# Editing a nanobody against an ATP-binding cassette domain

An arginine sat on a helix of the target, offering a charged tip for hydrogen bonds and a long stem for packing. The target was an ATP-binding cassette domain-containing protein from Actinomycetes, and the binder was a 118-residue nanobody. All structures and binding effects described here were predicted, not measured.

Target sequence: MTRGTAPLLAEISANIPAGFCTAVIGASGAGKSTLLRLLNRLAEPTTGRIMLDGVPLADMDVLALRRRVGLVAQTPVLLTGRVLEEVRVGRQGLSEAKVAELLGRVGLGPKFIARATGELSGGEVQRVCLARALAVEPETLLLDEPTSALDSASAEIIGALVNDFVREGGSVVLVSHDHGLIDSVAAQVLLLEDGRLVACARPGGIDTDSTFRSQSKPSAMSRSGCGLTR

Starting nanobody: EVQLVESGGGLVQPGGSLTLSCAASGFTFSAYGMAWYRQAPGKKRELVAGITYDGSTNYMDSVKGRFTISRDNAKNSVYLQMNSLRAEDTAVYYCAAIDFLGSGVAYWGQGTLVTVSS

Folding the sequences together gives this model.
């Protein structure tokens, strides 16, 4: 990815294991949202390649990919005028009972099914869009700051949803600044700095004795290697 | 190469009408949602209207009843019919391709200027 004269992401090599939640952390502007957009081809890499189950993403049908790998952006776009229709966008035959169930999974009561999408708060929009993403039964969720507009009780519901999704065999890539959420759901953590992967460890491995609190000490990148292997 | 090319902008008096068109190429048009955004001088870009791949529509409140979004998948085109135009509708209007499930804008057009002035 390149904007202007400098790349937004440079020379990232990482494995994101299936069946786990991988958190991506880093300062604002480090390339976290760009990484998520590359993973479902909302953006294309300037150089390099991205593989899903051994198949280059560039070789896949983009709609089929996006049903398998669902992105919920920090500021997602509403596509319809009613919550019922919004949740059904990718799966039109979904019963009202199933839509209500999906809304419940994201912490919204069944009465939301009849709400106009123009009446939703920012946090309600995020949760409706998460329910929309879940409705197509993806294998992988890419979540960009999914709790940023939520109070702590609602954020715990989203954390439980992530854990349930992984327990059911799904994979999650999570961008978040909420350390409590990351600690509760992530099996590994990728640290981005200035568009580069500078550390890759299990939760706590990067943050042992506050070692990673210092941005001037990027030694983990040169020694730790990257990723959990299965 | 992906392109979204807007046309139909111009100067119009209050109460008048314009039709904006956006011709798309370089991607599978029928697989994307389409939207019109606008940006007035000194303002943030805002969503005006959206249409899903299968034709369901959404509008910002201030344009409901005055603007109509439509698409023609055979012509790879999306349209915005703007009626009863007001001075506050003055902006650069951008065509956008929205990914399948609305997660973000995949492609932007260059914009076409609409000026509503007496």
């Amino acid at each position: 990815m390149t904007r202007g004269t400098a790349p937004l992401l440079a020379e990232i090599s990482a494995n994101i294991p299936a069946g786990f939640c991988t958190a991506v952390i880093g300062a604002s502007g480090a390339g976290k949202s760009t990484l998520l957009r590359l993973l479902n081809r909302l953006a294309e890499p300037t150089t390099g390649r991205i593989m899903l189950d051994g198949v280059p993403l560039a070789d896949m049908d983009v709609l089929a990919l996006r049903r398998r790998v669902g992105l919920v952006a920090q500021t997602p776009v509403l596509l319809t005028g009613r919550v019922l229709e919004e949740v059904r966008v990718g799966r039109q035959g979904l019963s009202e009972a199933k839509v209500a169930e999906l809304l419940g999974r994201v912490g919204l009561g069944p009465k939301f099914i009849a709400r106009a999408t123009g009446e939703l708060s920012g946090g309600e929009v995020q949760r409706v869009c998460l329910a929309r993403a879940l409705a197509v039964e993806p294998e992988t969720l890419l979540l960009d700051e999914p709790t940023s507009a939520l109070d702590s009780a609602s954020a715990e519901i989203i954390g439980a949803l992530v854990n349930d999704f992984v327990r059911e065999g799904g994979s999650v890539v999570l961008v978040s600044h909420d350390h409590g959420l990351i600690d509760s759901v992530a099996a590994q953590v990728l640290l981005l700095e200035d568009g580069r992967l500078v550390a890759c460890a299990r939760p706590g491995g990067i943050d042992t004795d506050s070692t990673f609190r210092s941005q001037s000490k990027p030694s983990a990148m040169s020694r730790s290697g990257c990723g959990l292997t299965r | 190469e992906v392109q979204l090319v807007e046309s139909g902008g111009g100067l119009v008096q209050p109460g008048g009408s314009l039709t904006l068109s956006c011709a798309a190429s370089g991607f599978t048009f029928s697989a994307y949602g389409m939207a019109w955004y606008r940006q007035a001088p000194g303002k943030k870009r805002e969503l005006v209207a959206g249409i899903t791949y299968d034709g369901s529509t959404n509008y910002m409140d201030s344009v409901k009843g005055r603007f109509t979004i439509s698409r023609d998948n055979a012509k790879n085109s999306v349209y915005l019919q703007m009626n009863s135009l007001r001075a506050e509708d003055t902006a650069v209007y951008y065509c956008a391709a929205i990914d399948f499930l609305g997660s973000g804008v995949a492609y932007w057009g260059q914009g076409t200027l609409v000026t509503v002035s007496s």

Numbering is sequential along each chain and follows no antibody scheme. That arginine, target R66, met binder Y32 in CDR1 and D99 in CDR3. CDR3 also reached target L71, V77 and R132, while CDR2 lay against target L79 and T80. Each candidate was built from, and compared with, the best design so far, called the working design.

## Y32R+F100S+S103T

With Y32R+F100S+S103T in place, the binder was predicted to underperform the working design by far. Y32 had hydrogen-bonded to target R66, F100 had rested on target L63, R67 and G90, and S103 had bonded to the backbone of target L71. No reliable pose emerged, but placing like charges together and stripping away an aromatic ring were both plausible costs.

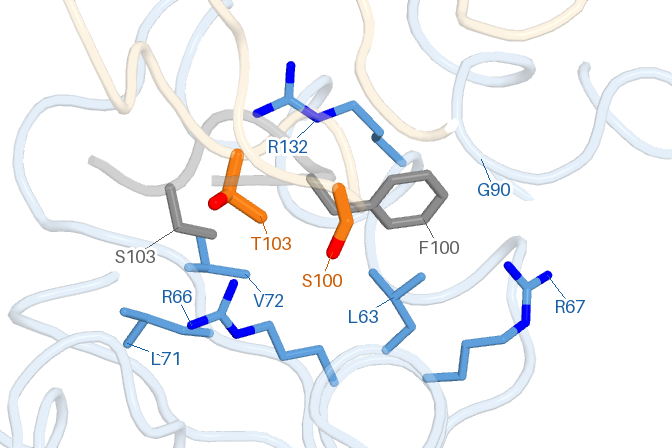
S103T and F100S are shown near target L63, R67, L71 and G90, with old side chains gray, new ones orange and target residues blue. Here and below, any dashes link polar atoms that lie close in one sampled model; the text goes by what most predictions agree on, which may be fewer bonds.

## L101D+G102L+S103D

The binder bearing L101D+G102L+S103D was expected to engage the target far less tightly than the working design. In CDR3, the backbones of L101 and G102 had hydrogen-bonded to target R132 and V77, respectively. The candidate could not be placed confidently. Leucine may have crowded this close approach, and the aspartates may have been costly to bury.

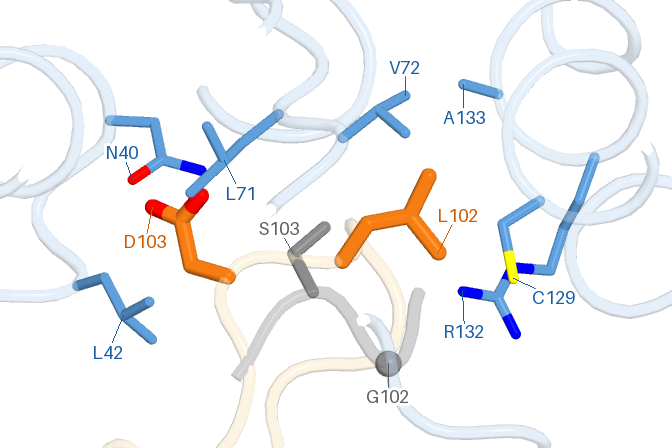
S103D and G102L are overlaid on the earlier pose, near target N40, L42, L71 and R132.

## N58R+G104Y

Carrying N58R+G104Y, the candidate was a weaker predicted binder than the working design. N58 in CDR2 had leaned on target T80, while G104 in CDR3 had only grazed target L42. The new arrangement was uncertain, and these modest contacts did not explain the loss.

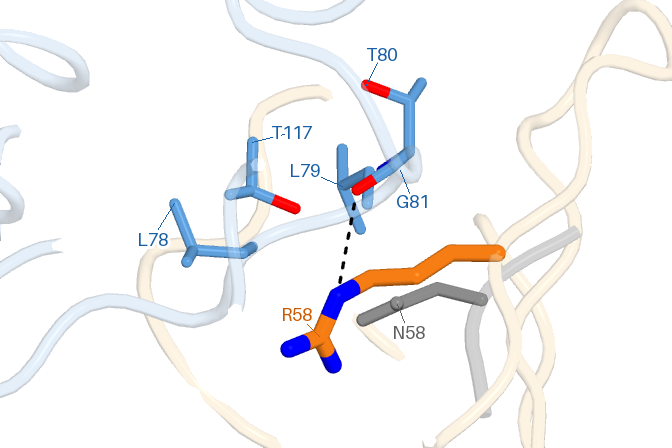
N58R is shown beside target L79, T80 and G81.

## N58Y+G102F

Next, N58Y+G102F was examined, and computed binding was diminished. The edits altered the residue against target T80 and the glycine paired with the backbone of target V77. No dependable structure showed which mattered, though a ring at binder position 102 might have obstructed that pairing.

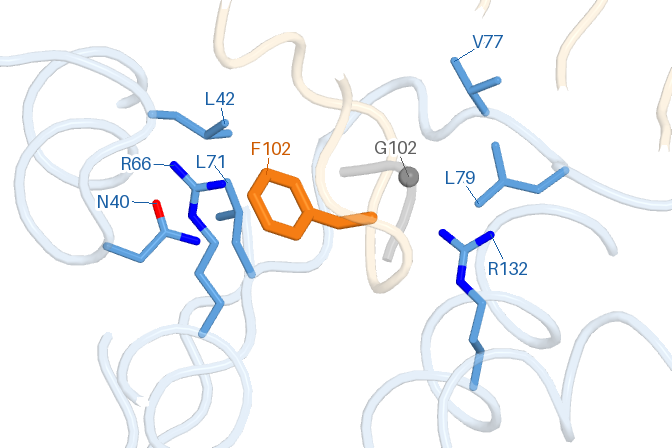
G102F is shown among target L42, L71, V77 and R132.

## S103G+V105I

The binder with S103G+V105I was modelled as comparable to the working design. Glycine gave up serine's hydrogen bond to target L71 and only brushed target L71, P76 and R132. Further along CDR3, V105 had skimmed target L42, whereas I105 packed against target V77 and bonded through its backbone to target R37. Gains and losses may have cancelled, and neither edit was kept.

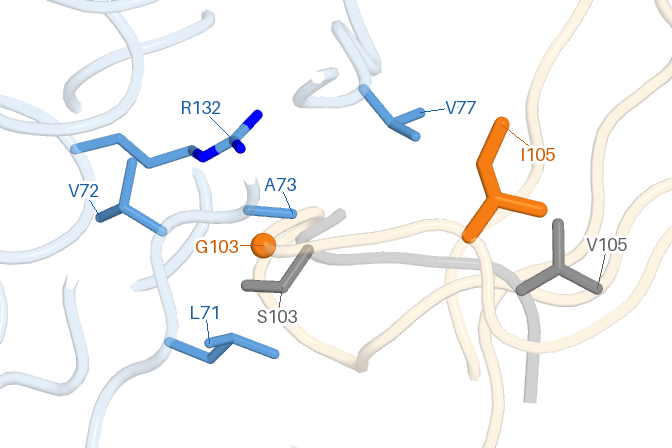
S103G and V105I are shown with target L71, V77 and R132.

## D99E+S103T

With D99E+S103T, the binder was predicted to bind far less tightly. D99 had nestled against target L42 and R66, and S103 against target L71. Each edit added just one carbon and preserved the functional group. This suggested little spare room at one or both positions, although the candidate's pose was unresolved.

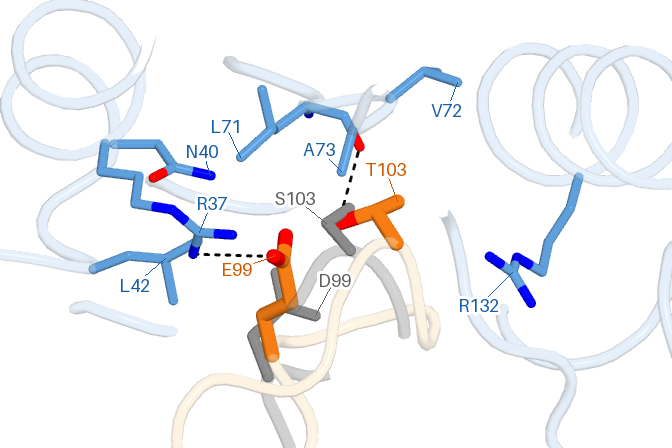
S103T and D99E are shown near target N40, L42 and L71.

## G102Y+S103G

With G102Y+S103G in place, the modelled binder fell short of the working design. No trustworthy pose showed what became of the hydrogen bonds to target V77 and L71. Because S103G had been tolerated alongside V105I, suspicion fell on the bulky tyrosine.

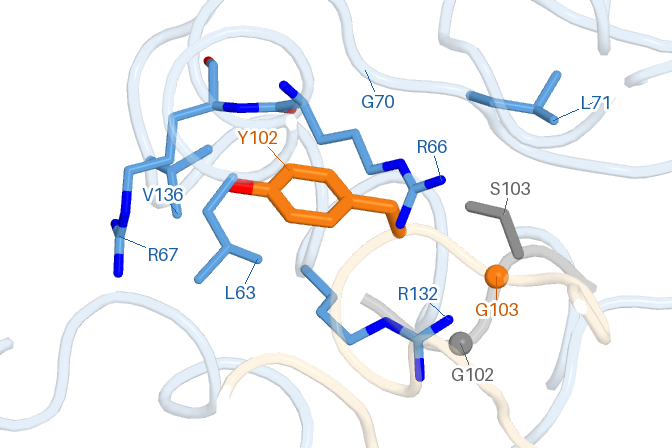
G102Y and S103G are overlaid on the earlier pose, near target R66, L71 and R132.

## F100G+G102F+A106L

The binder bearing F100G+G102F+A106L was computed to engage the target much less tightly than the working design. CDR3 lost the ring that had covered target L63, R67 and G90, gained one in place of the glycine bonded to target V77, and grew where A106 had skirted target L42. With the pose in doubt, lost packing and new crowding were both possible causes.

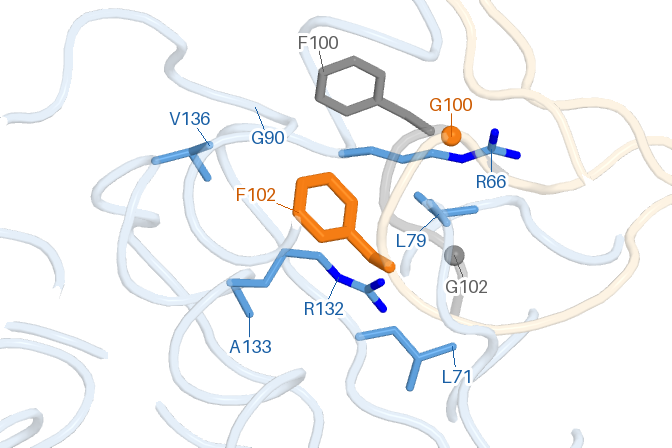
G102F and F100G are overlaid on the earlier pose, near target L71, G90 and R132.

## V105M+A106P

Carrying V105M+A106P, the candidate was expected to be a weaker binder than the working design, which was still the starting sequence. Both original residues had made only glancing contact with target L42, and the new contacts were unclear. Proline, which restricts the backbone and lacks an amide hydrogen, may have reshaped CDR3.

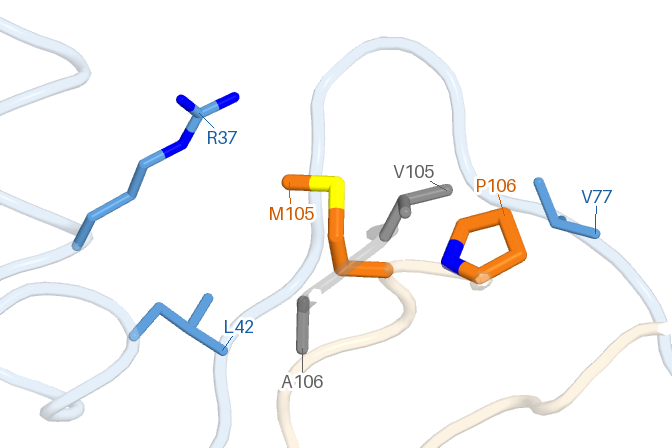
V105M and A106P are shown with target R37, L42 and V77.

## S56N+S103G

When S56N+S103G was examined, predicted binding was enhanced. In CDR2, S56 had lacked any lasting contact, and N56 just reached target Q92. G103 traded serine's bond to target L71 for a backbone pairing with target V77, taking that role from G102. Binder D99 gained a hydrogen bond to target N40, and F100 exchanged packing on target R67 for V89.

Glycine's flexibility may have let the loop resettle, but S103G had brought no gain with other partners, so it could not be credited alone. Both edits entered the working design.

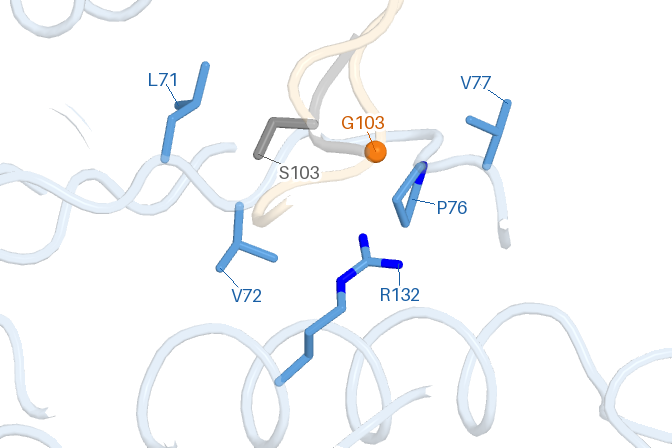
S103G is shown near target L71, P76 and V77.

## I98V+F100I

The binder with I98V+F100I was a stronger predicted hit than the working design. I98 had by then rested on target L79, while V98 reached both V77 and L79. F100 had contacted target V89 and, through its backbone, R132, whereas I100 packed against target V77, L79, V89 and R132. Compact, branched side chains may have fitted this largely hydrophobic patch better.

The pose shifted. Binder D99 formed a salt bridge with target R66, Y32 moved its packing from target R66 to L63, and L101 reached target G90, while the hydrogen bonds from D99 to target N40 and from G103 to target V77 disappeared. Both edits were carried forward.

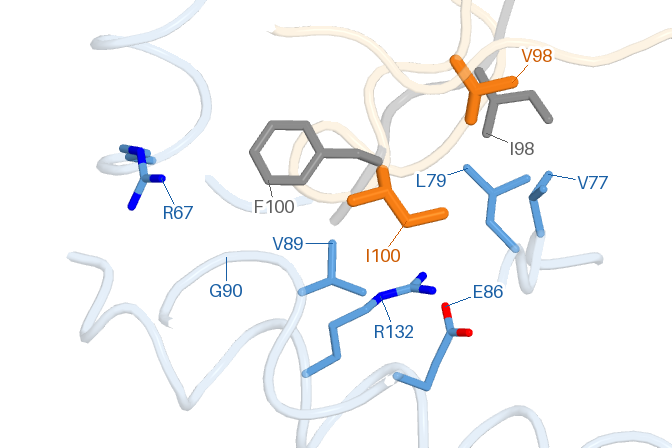
F100I and I98V are shown against target V77, L79, V89 and R132.

## T52D+Y53H+D99Q

With T52D+Y53H+D99Q, the binder was modelled as binding much less tightly. In CDR2, T52 had lain against target L79 and Y53 had hydrogen-bonded to target Q92. No convincing pose was found, but neutral glutamine could not preserve D99's salt bridge to target R66, and aspartate was probably a poor neighbour for leucine.

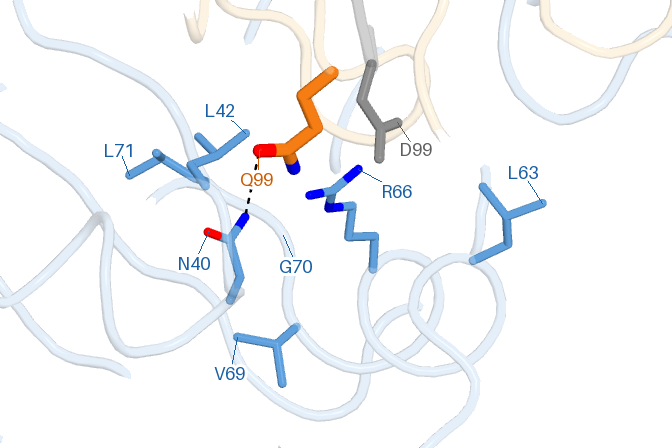
D99Q is shown near target N40, L42 and R66.

## L101Y+G102Y

With L101Y+G102Y in place, the binder was predicted to trail the working design by a wide margin. L101 had fitted against target R67, G90 and V136, and the G102 backbone had bonded to target N40. The new geometry was uncertain, but adjacent tyrosines may have overfilled the space around the loop.

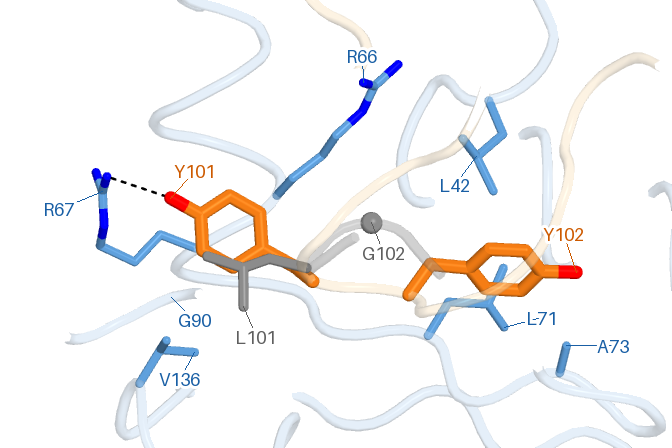
L101Y and G102Y are shown among target R67, L71, G90 and V136.

## G50F+N58F+G104L

The binder bearing G50F+N58F+G104L was expected to engage the target more tightly than the working design. In CDR2, F50 packed against target L79, which glycine had hardly reached. F58 kept asparagine's contact with target T80 and exchanged L79 for E85 and V89. In CDR3, L104 settled on target R37 and A73, replacing faint contacts with L42 and V77.

The pose shifted again. The binder's A31 backbone bonded to target R66, L47 met target L79, and Y53 met target L63, while binder Y32, T52 and D99 each lost some packing. Added hydrophobic surface probably helped, though no edit was isolated. Earlier losses involving positions 58 and 104 had evidently not ruled out larger residues there. All three edits were kept.

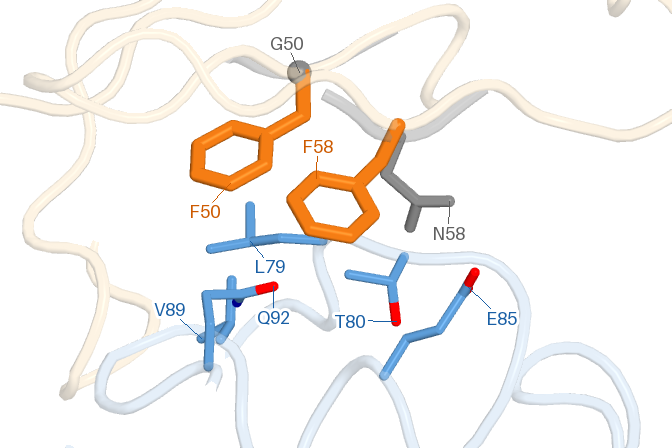
N58F and G50F are shown near target L79, T80, E85 and V89, with the old binder overlaid on the new pose.

## S56N+S103G+I98V+F100I+G50F+N58F+G104L

The best design combined these seven edits. It was predicted to bind far better than the start, with moderate confidence in its modelled interface.

Final nanobody: EVQLVESGGGLVQPGGSLTLSCAASGFTFSAYGMAWYRQAPGKKRELVAFITYDGNTFYMDSVKGRFTISRDNAKNSVYLQMNSLRAEDTAVYYCAAVDILGGLVAYWGQGTLVTVSS

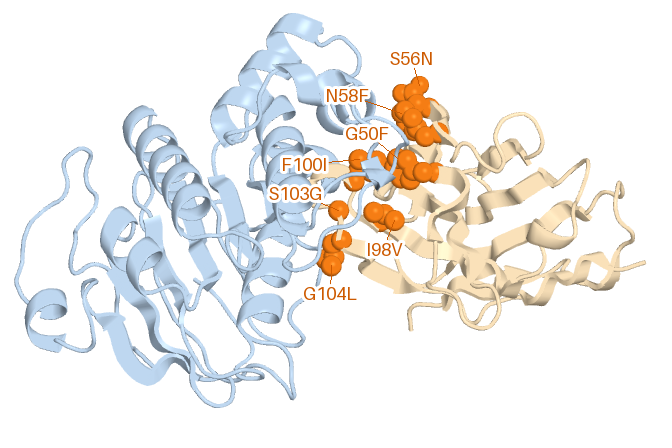
The final complex is shown with the target pale blue, the binder pale orange and the edited side chains as orange spheres.

## What this target wanted from a binder

The predictions favored hydrophobic cover for target V77, L79 and V89, supplied by aromatic F50 and F58 and aliphatic L47, V98, I100 and V105 on the binder. Leucines suited binder position 101, against target R67 and V136, and position 104, against target R37 and A73.

They also favored glycines at binder positions 102 and 103, where the final backbone paired with that of target L71, A73 and V77. The backbones of binder I100 and L101 bonded to target R132. Target R66 bonded to binder Y32 and the A31 backbone, and the binder's framework D61 formed a salt bridge with target R82.

The changes to avoid were bulk at binder position 102, a tiny residue at 100, threonine or aspartate at 103, and the replacements tried for D99 and L101. Each appeared only in candidates predicted to be weaker, but always alongside other edits, so these cautions remained inferences.